# Designing an antibody against a DUF2442 protein

The target is a DUF2442 domain-containing protein. Its site spans helices and loops, mixing aromatic and charged side chains.

Target sequence: MSLSIKKVIAKPDHLLVIDFENGEQGTLDMKPYLNFGVFKKLQDQNEFEQVRVAFDTIEWPSGADLDPEFVYNKATRVVQVAT

Starting antibody Fv: VH: QVQLVQSGAEVKKPGASVKVSCKASGYTFTKRGIHWVRQAPGQGLEWMGYILPKDGDTKYNEKFKGKATMTSDTSASTAYMELSSLRSDDTAVYYCARLDPTRPNGFYWGQGTTVTVSS VL: DIVMTQSPSTLSASVGDRVTITCKASQSIGEVLAWYQQKPGKAPKLLISDASDLQSGVPSRFSGSGSGTEFTLTISSLQPDDFATYFCQQLYSDEATFGQGTKLEIK

The predicted pose of the binder on its target:
């Protein structure tokens, strides 16, 4: 429920900015995961930039995907600023 | 629900070859690679390499280049590993494995295929 | 490649003991480490992913900790079913490597 991902944006240096349905925002550094197996495809910045929210995951065209709970647990929270 | 079912045990003579199969079910076959791991009798685990079924890309541990050949048949959701020029020290259990479908780490394993090479 | 070194190689303990198995990496791997249990004649079973994430169905007496180069697997109260060999695995580099294993023997 609060772990669902509302929006994901790829940034330079293999960072993801994630908005969660619970109103939290976080940044996930993907670099630790990009050397092994299917996730090596994401080293290509063009591929990495095509991340999207799909049902109950975030996914890339190469077929790699990540569970929202994993993303939530690993993301570093950013300072929440009233706007 | 993810299942990796491997072909049965094999007994071979030195110099022969063997092809082990790994049939996958319970997930979209092209979303994760199939990895191969060797375990000699009484020994630890040795990663041999992987194949990515979507495009056929492979990565081999240097130790097994020229010994192992990894292929896949996407229409059958099956990966294969062929071992050539078998020697007695190729006797081992060979596992196929894949990463967790939604995470970048952690293997789920097939049941293993015992290959025995007797001189 | 990244060398994973487990200690001890063999551990004898009694039911109810707290046991700790250590895995050291030859370079930093962040938290990209898994722990497996293997019983004789069986495939390895995933216990812990990402250094500390306990897999569904694994008893809560198992726990993992660590980051960088040093990692531990702890069994808080050893049960007879825990007799097995335990392996760590790094998945940080382009080749997965395993520790040499720790055989846990029940006294």
């Amino acid at each position: 429920m609060s772990l669902s991902i509302k929006k994901v944006i790829a940034k330079p240096d293999h960072l993801l900015v994630i908005d969660f349905e619970n109103g939290e925002q976080g940044t996930l550094d993907m670099k630790p995961y990009l050397n092994f197996g299917v996730f090596k495809k994401l080293q290509d910045q063009n591929e990495f930039e095509q991340v999207r929210v799909a049902f109950d995951t975030i996914e890339w065209p190469s077929g790699a995907d990540l569970d929202p709970e994993f993303v939530y647990n690993k993301a570093t929270r950013v300072v929440q600023v009233a706007t | 629900q993810v299942q990796l079912v491997q072909s049965g045990a094999e007994v071979k003579k030195p110099g022969a070859s063997v092809k082990v199969s790994c049939k996958a079910s319970g997930y979209t076959f092209t979303k994760r690679g199939i990895h191969w791991v060797r375990q000699a009798p009484g020994q630890g685990l040795e990663w041999m390499g992987y194949i990515l079924p979507k495009d056929g890309d492979t990565k081999y541990n240097e130790k097994f280049k020229g010994k192992a050949t990894m292929t896949s048949d996407t229409s059958a959701s099956t990966a294969y590993m062929e071992l050539s020029s078998l020697r007695s020290d190729d006797t081992a259990v060979y596992y196929c494995a894949r990463l967790d479908p939604t995470r970048p780490n952690g293997f789920y394993w097939g049941q293993g295929t015992t290959v025995t090479v007797s001189s | 490649d990244i060398v994973m070194t487990q200690s001890p190689s063999t551990l004898s303990a009694s039911v109810g003991d707290r046991v700790t198995i250590t895995c050291k990496a030859s370079q930093s791997i962040g938290e990209v480490l898994a722990w497996y249990q293997q019983k004789p004649g069986k495939a390895p079973k995933l216990l812990i992913s990402d250094a500390s994430d306990l897999q569904s169905g694994v008893p809560s007496r198992f726990s993992g900790s660590g980051s960088g180069t040093e990692f531990t697997l702890t069994i808080s109260s050893l049960q007879p079913d825990d007799f097995a060999t335990y392996f760590c695995q790094q998945l940080y580099s382009d080749e997965a490597t395993f520790g040499q294993g720790t055989k846990l023997e029940i006294k």

Numbering is sequential along each chain. The site includes target Tyr33, Phe36, Phe39 and Phe70, alongside Lys40, Asp65, Asp67 and Lys74. All structures and outcomes here are computed, and none has been tested experimentally. Each mutant is made from, and compared with, the best design so far, the incumbent.

## Heavy-chain R32K, T102N; light-chain D94Y

How does this trio fare?

Prediction: It is strongly disfavored by the calculation. Originally, heavy-chain Arg32 salt-bridges target Asp65, and heavy-chain Thr102 hydrogen-bonds to target Asp67 through their backbones. The mutant cannot be placed reliably, so its contacts are unknown.

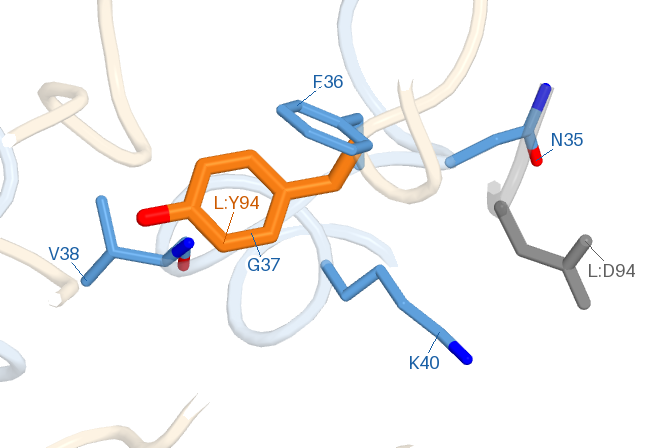
Light-chain D94Y overlaid on the incumbent's pose, old side chain gray and new orange, with target Asn35, Phe36 and Lys40 in blue. The close-ups each come from a single predicted structure, whose polar contacts are dashed; the text goes by what most predictions agree on, which may be fewer bonds.

## Heavy-chain L99I, F107Y; light-chain L91K

What happens when the neighbors of target Phe36 change?

Prediction: The combination is harmful. Heavy-chain Ile99 only grazes the ring that Leu99 packed against, and heavy-chain Tyr107 loses steady contact. Light-chain Lys91 still meets the ring, but its charge may suit it poorly.

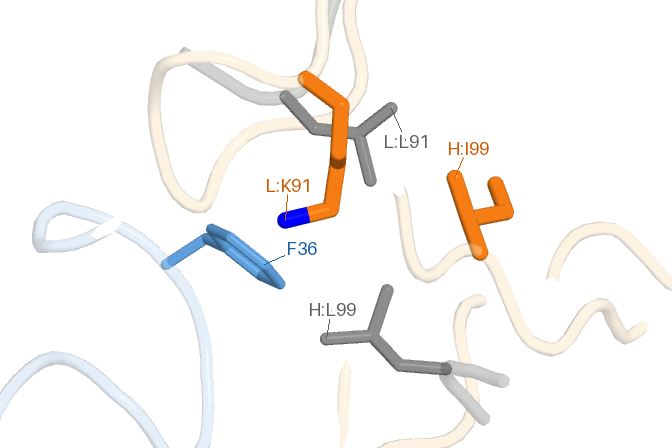
Heavy-chain L99I and light-chain L91K beside target Phe36.

## Heavy-chain K31T, R103H; light-chain Y92L

What follows from replacing two basic residues and a tyrosine?

Prediction: The calculation strongly disfavors this mutant and finds no dependable pose. Beforehand, heavy-chain Lys31 pairs with target Asp65, and light-chain Tyr92 rests against target Pro32. No single mutation can be blamed.

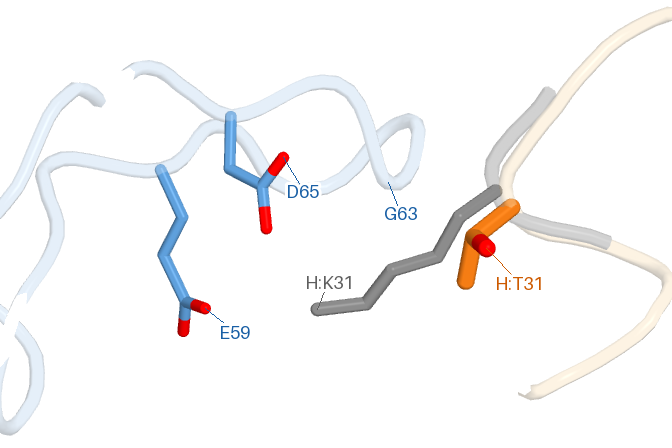
Heavy-chain K31T overlaid on the incumbent's pose, near target Glu59, Gly63 and Asp65.

## Heavy-chain L99F; light-chain G30Y, S93D

What do two rings and an acid bring?

Prediction: They are helpful, and this mutant becomes the incumbent. Light-chain Tyr30 packs against target Pro32, where glycine had no steady contact. Heavy-chain Phe99 and light-chain Asp93 only brush the target. Aromatic rings pack well against proline, a plausible but unisolated source of the gain.

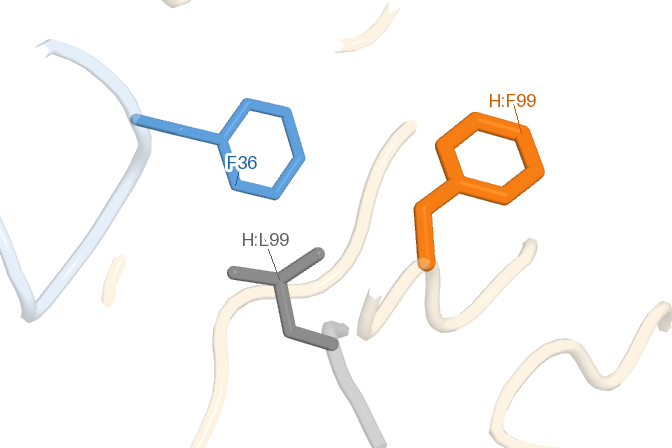
Heavy-chain L99F beside target Phe36.

## Heavy-chain Y50R, R103D

Does rearranging charge matter here?

Prediction: The pair is harmless but no improvement, so the incumbent stays. Heavy-chain Arg103's salt bridges to target Asp65 and Asp67 give way to an acid near Asp67, while heavy-chain Arg50 approaches target Lys40. These like-charge pairings leave the neutral outcome unexplained.

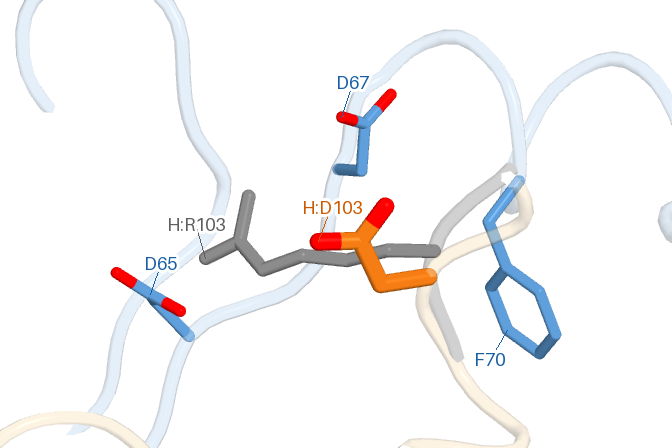
Heavy-chain R103D near target Asp65, Asp67 and Phe70.

## Heavy-chain D55N, R103S; light-chain L91Y

How do three neutral replacements fare?

Prediction: The calculation disfavors them. Heavy-chain Asn55 loses the salt bridge to target Lys41, and heavy-chain Ser103 those to target Asp65 and Asp67. Light-chain Tyr91 loses hold of target Phe36. The previous mutant sheds the same bridges harmlessly, suggesting that lost packing matters more.

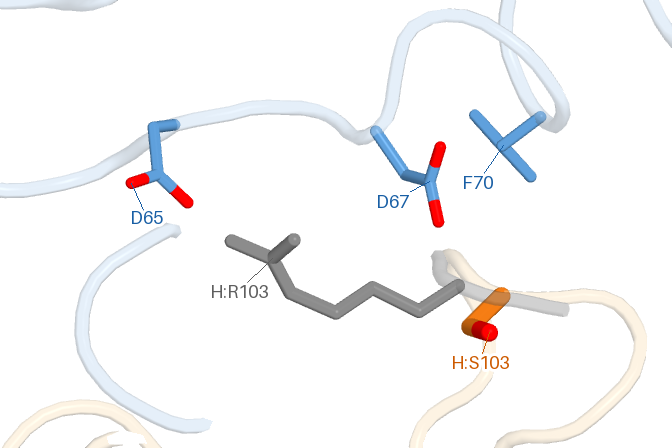
Heavy-chain R103S near target Asp65, Asp67 and Phe70.

## Heavy-chain H35M; light-chain L91M

What do methionines do around target Phe36?

Prediction: Together they are harmful. Both pack against the ring, as their predecessors do, so those contacts do not explain the result. Holding flexible side chains still may carry a cost.

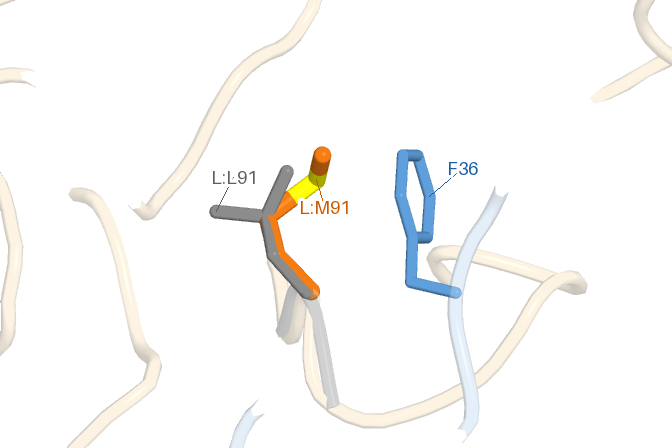
Light-chain L91M beside target Phe36.

## Heavy-chain L52E, R103H

How do glutamate and histidine compare with the incumbent's residues?

Prediction: The pair is favored by the calculation and carried forward. Heavy-chain His103 trades arginine's salt bridges for hydrogen bonds to target Asp65 and the Asp67 backbone, packing along both and Leu66. Heavy-chain Glu52 only skims target Gly37, where leucine packed. Histidine's compact polar ring may fit this loop, though R103H also appears in a strongly disfavored mutant, so context seems to matter.

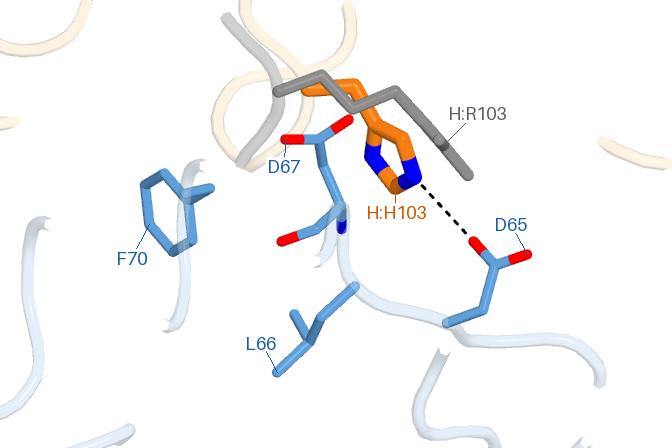
Heavy-chain R103H with target Asp65, Leu66, Asp67 and Phe70.

## Heavy-chain P101M, T102N

What comes of changing adjacent CDR-H3 residues?

Prediction: This mutant is disfavored. In the incumbent, heavy-chain Thr102 sits against target Tyr33, Phe39, Leu66 and Phe70. Asparagine instead hydrogen-bonds to target Asp65 and Asp67, while heavy-chain His103 loses Asp65. Heavy-chain Met101 takes over the aromatic patch, giving up proline's packing against target Phe36. The rearranged loop apparently fits less well.

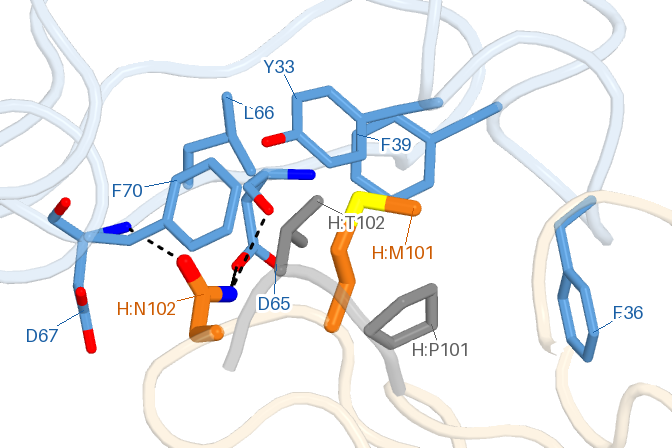
Heavy-chain P101M and T102N among target Tyr33, Phe36, Phe39, Asp65, Asp67 and Phe70.

## Heavy-chain Y50N, F99D

What if small polar residues replace two rings?

Prediction: The effect is very harmful. Heavy-chain Asn50 loses tyrosine's hydrogen bond to target Lys40. Heavy-chain Asp99 lies against target Phe36, where shielding a charge from water is probably costly.

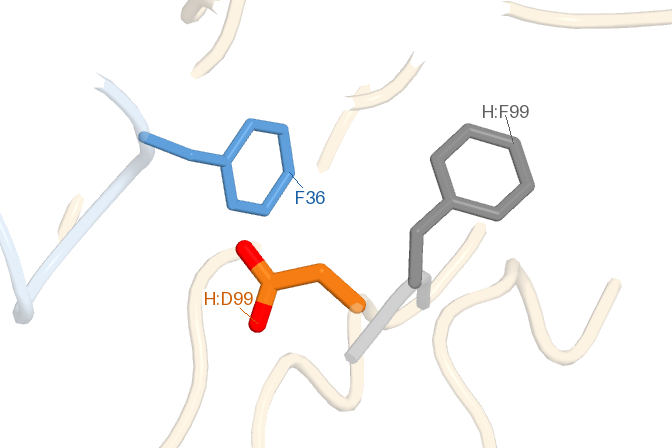
Heavy-chain F99D beside target Phe36.

## Light-chain L91D, D94E

How does a more acidic CDR-L3 fare?

Prediction: It is strongly disfavored. Light-chain Asp91 scarcely reaches target Phe36, which leucine packed against. Light-chain Glu94 keeps the salt bridge to target Lys40 but loses Asp94's hydrogen bonds to the target backbone at Asn35 and Gly37. Length may matter as well as charge.

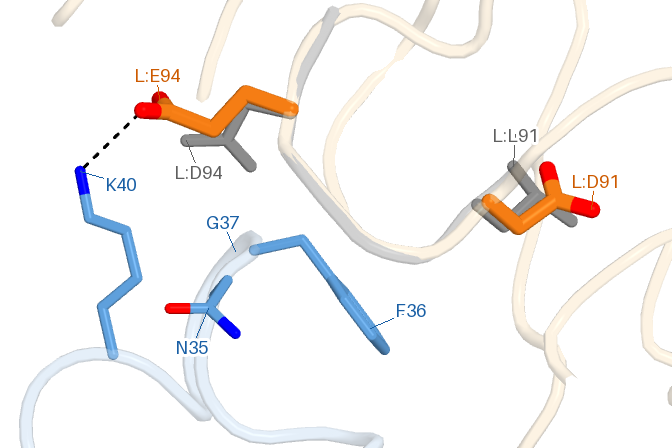
Light-chain L91D and D94E with target Asn35, Phe36, Gly37 and Lys40.

## Heavy-chain F99L, P101F, T102M

What does redistributing hydrophobic bulk do?

Prediction: It is very harmful. Heavy-chain Leu99 gains packing against target Phe36, but heavy-chain Phe101 loses it. Heavy-chain Met102 leaves the aromatic patch for a backbone hydrogen bond with target Asp67. The larger residues probably cannot keep the loop's arrangement.

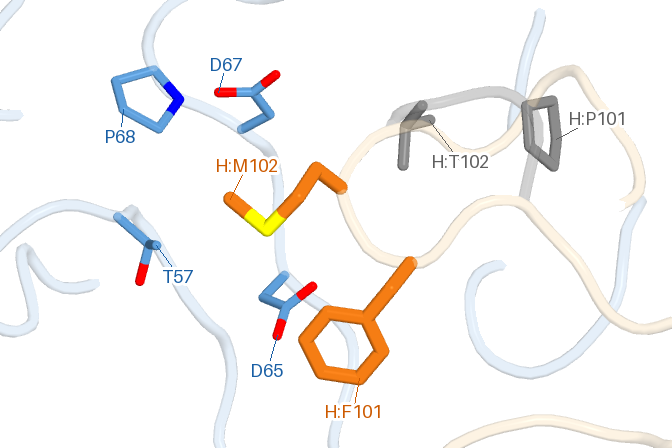
Heavy-chain P101F and T102M near target Asp65 and Asp67, with the incumbent overlaid on the mutant's pose.

## Heavy-chain K31S, F99Y; light-chain D53Y

What do three hydroxyl-bearing residues contribute?

Prediction: The calculation disfavors them by a wide margin. Heavy-chain Ser31 gives up only a faint contact, while light-chain Tyr53 loses the salt bridge to target Lys74. Heavy-chain Tyr99 packs against target Phe36, but heavy-chain Thr102 and His103 lose target Tyr33 and Asp65 respectively, suggesting a shifted loop.

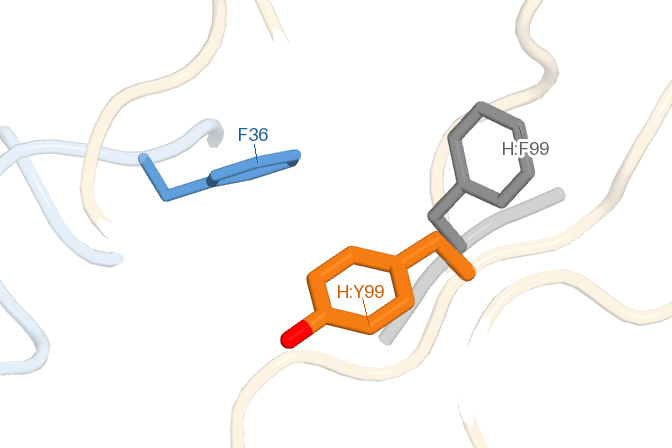
Heavy-chain F99Y beside target Phe36.

## Heavy-chain T102V, H103T; light-chain D50G

What happens when polar groups are trimmed?

Prediction: The mutations are harmful together. Heavy-chain Val102 preserves threonine's packing, but heavy-chain Thr103 lacks histidine's hydrogen bonds. Light-chain Gly50 loses aspartate's hydrogen bond to target Tyr33 and salt bridge to Lys74. These polar losses are the likelier cause.

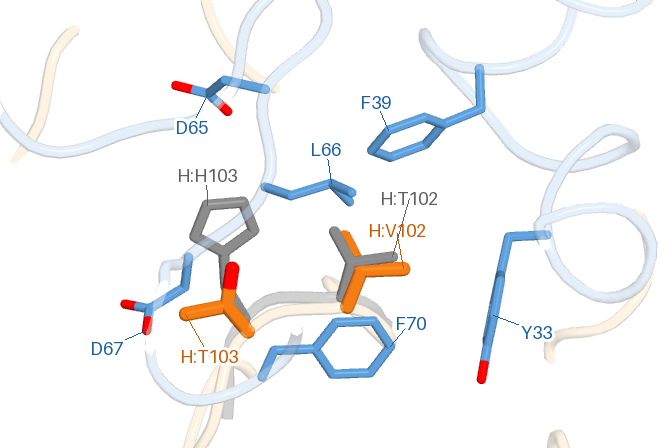
Heavy-chain T102V and H103T among target Tyr33, Phe39, Asp65, Asp67 and Phe70.

## Heavy-chain Y50D, F99R; light-chain D53G

How do two new charges and a glycine fare?

Prediction: They are strongly disfavored. Heavy-chain Asp50 and light-chain Gly53 lose the links to target Lys40 and Lys74 respectively. Heavy-chain Arg99 packs against target Phe36, yet heavy-chain His35 loses that ring, suggesting that arginine disturbs its neighbors.

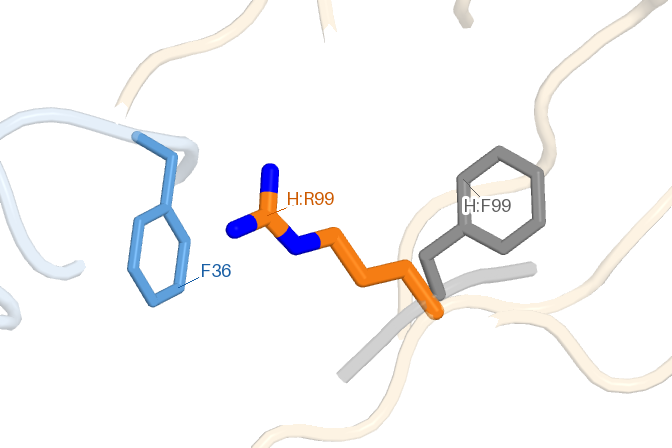
Heavy-chain F99R beside target Phe36.

## What this target wants from a binder

The best design carries heavy-chain L52E, L99F and R103H with light-chain G30Y and S93D. The calculation strongly favors it over the start and models its interface confidently.

Final sequence: VH: QVQLVQSGAEVKKPGASVKVSCKASGYTFTKRGIHWVRQAPGQGLEWMGYIEPKDGDTKYNEKFKGKATMTSDTSASTAYMELSSLRSDDTAVYYCARFDPTHPNGFYWGQGTTVTVSS VL: DIVMTQSPSTLSASVGDRVTITCKASQSIYEVLAWYQQKPGKAPKLLISDASDLQSGVPSRFSGSGSGTEFTLTISSLQPDDFATYFCQQLYDDEATFGQGTKLEIK

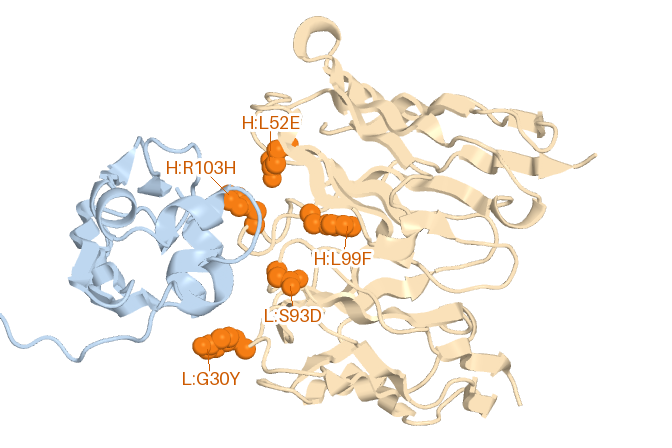
The final complex, with target pale blue, antibody pale orange and mutated side chains as orange spheres.

The predictions favor snug packing around the target's aromatics. Heavy-chain His35 and Pro101 and light-chain Leu91 surround target Phe36, while compact heavy-chain Thr102 meets target Tyr33, Phe39, Leu66 and Phe70. Light-chain Tyr30 and Tyr92 lay rings against target Pro32.

They also favor matched polar partners: heavy-chain Arg32 and His103 at the target's Asp65 loop, light-chain Asp50 and Asp53 at target Lys74, and light-chain Asp94 with heavy-chain Tyr50 at target Lys40.

Because mutations come in groups, single-position lessons remain inferences. Still, the predictions favor keeping leucine at light-chain 91 and phenylalanine at heavy-chain 99, despite the latter's faint contact. They argue against charges at either position, added bulk at heavy-chain 101 and 102, and removing the acids that face target Lys74.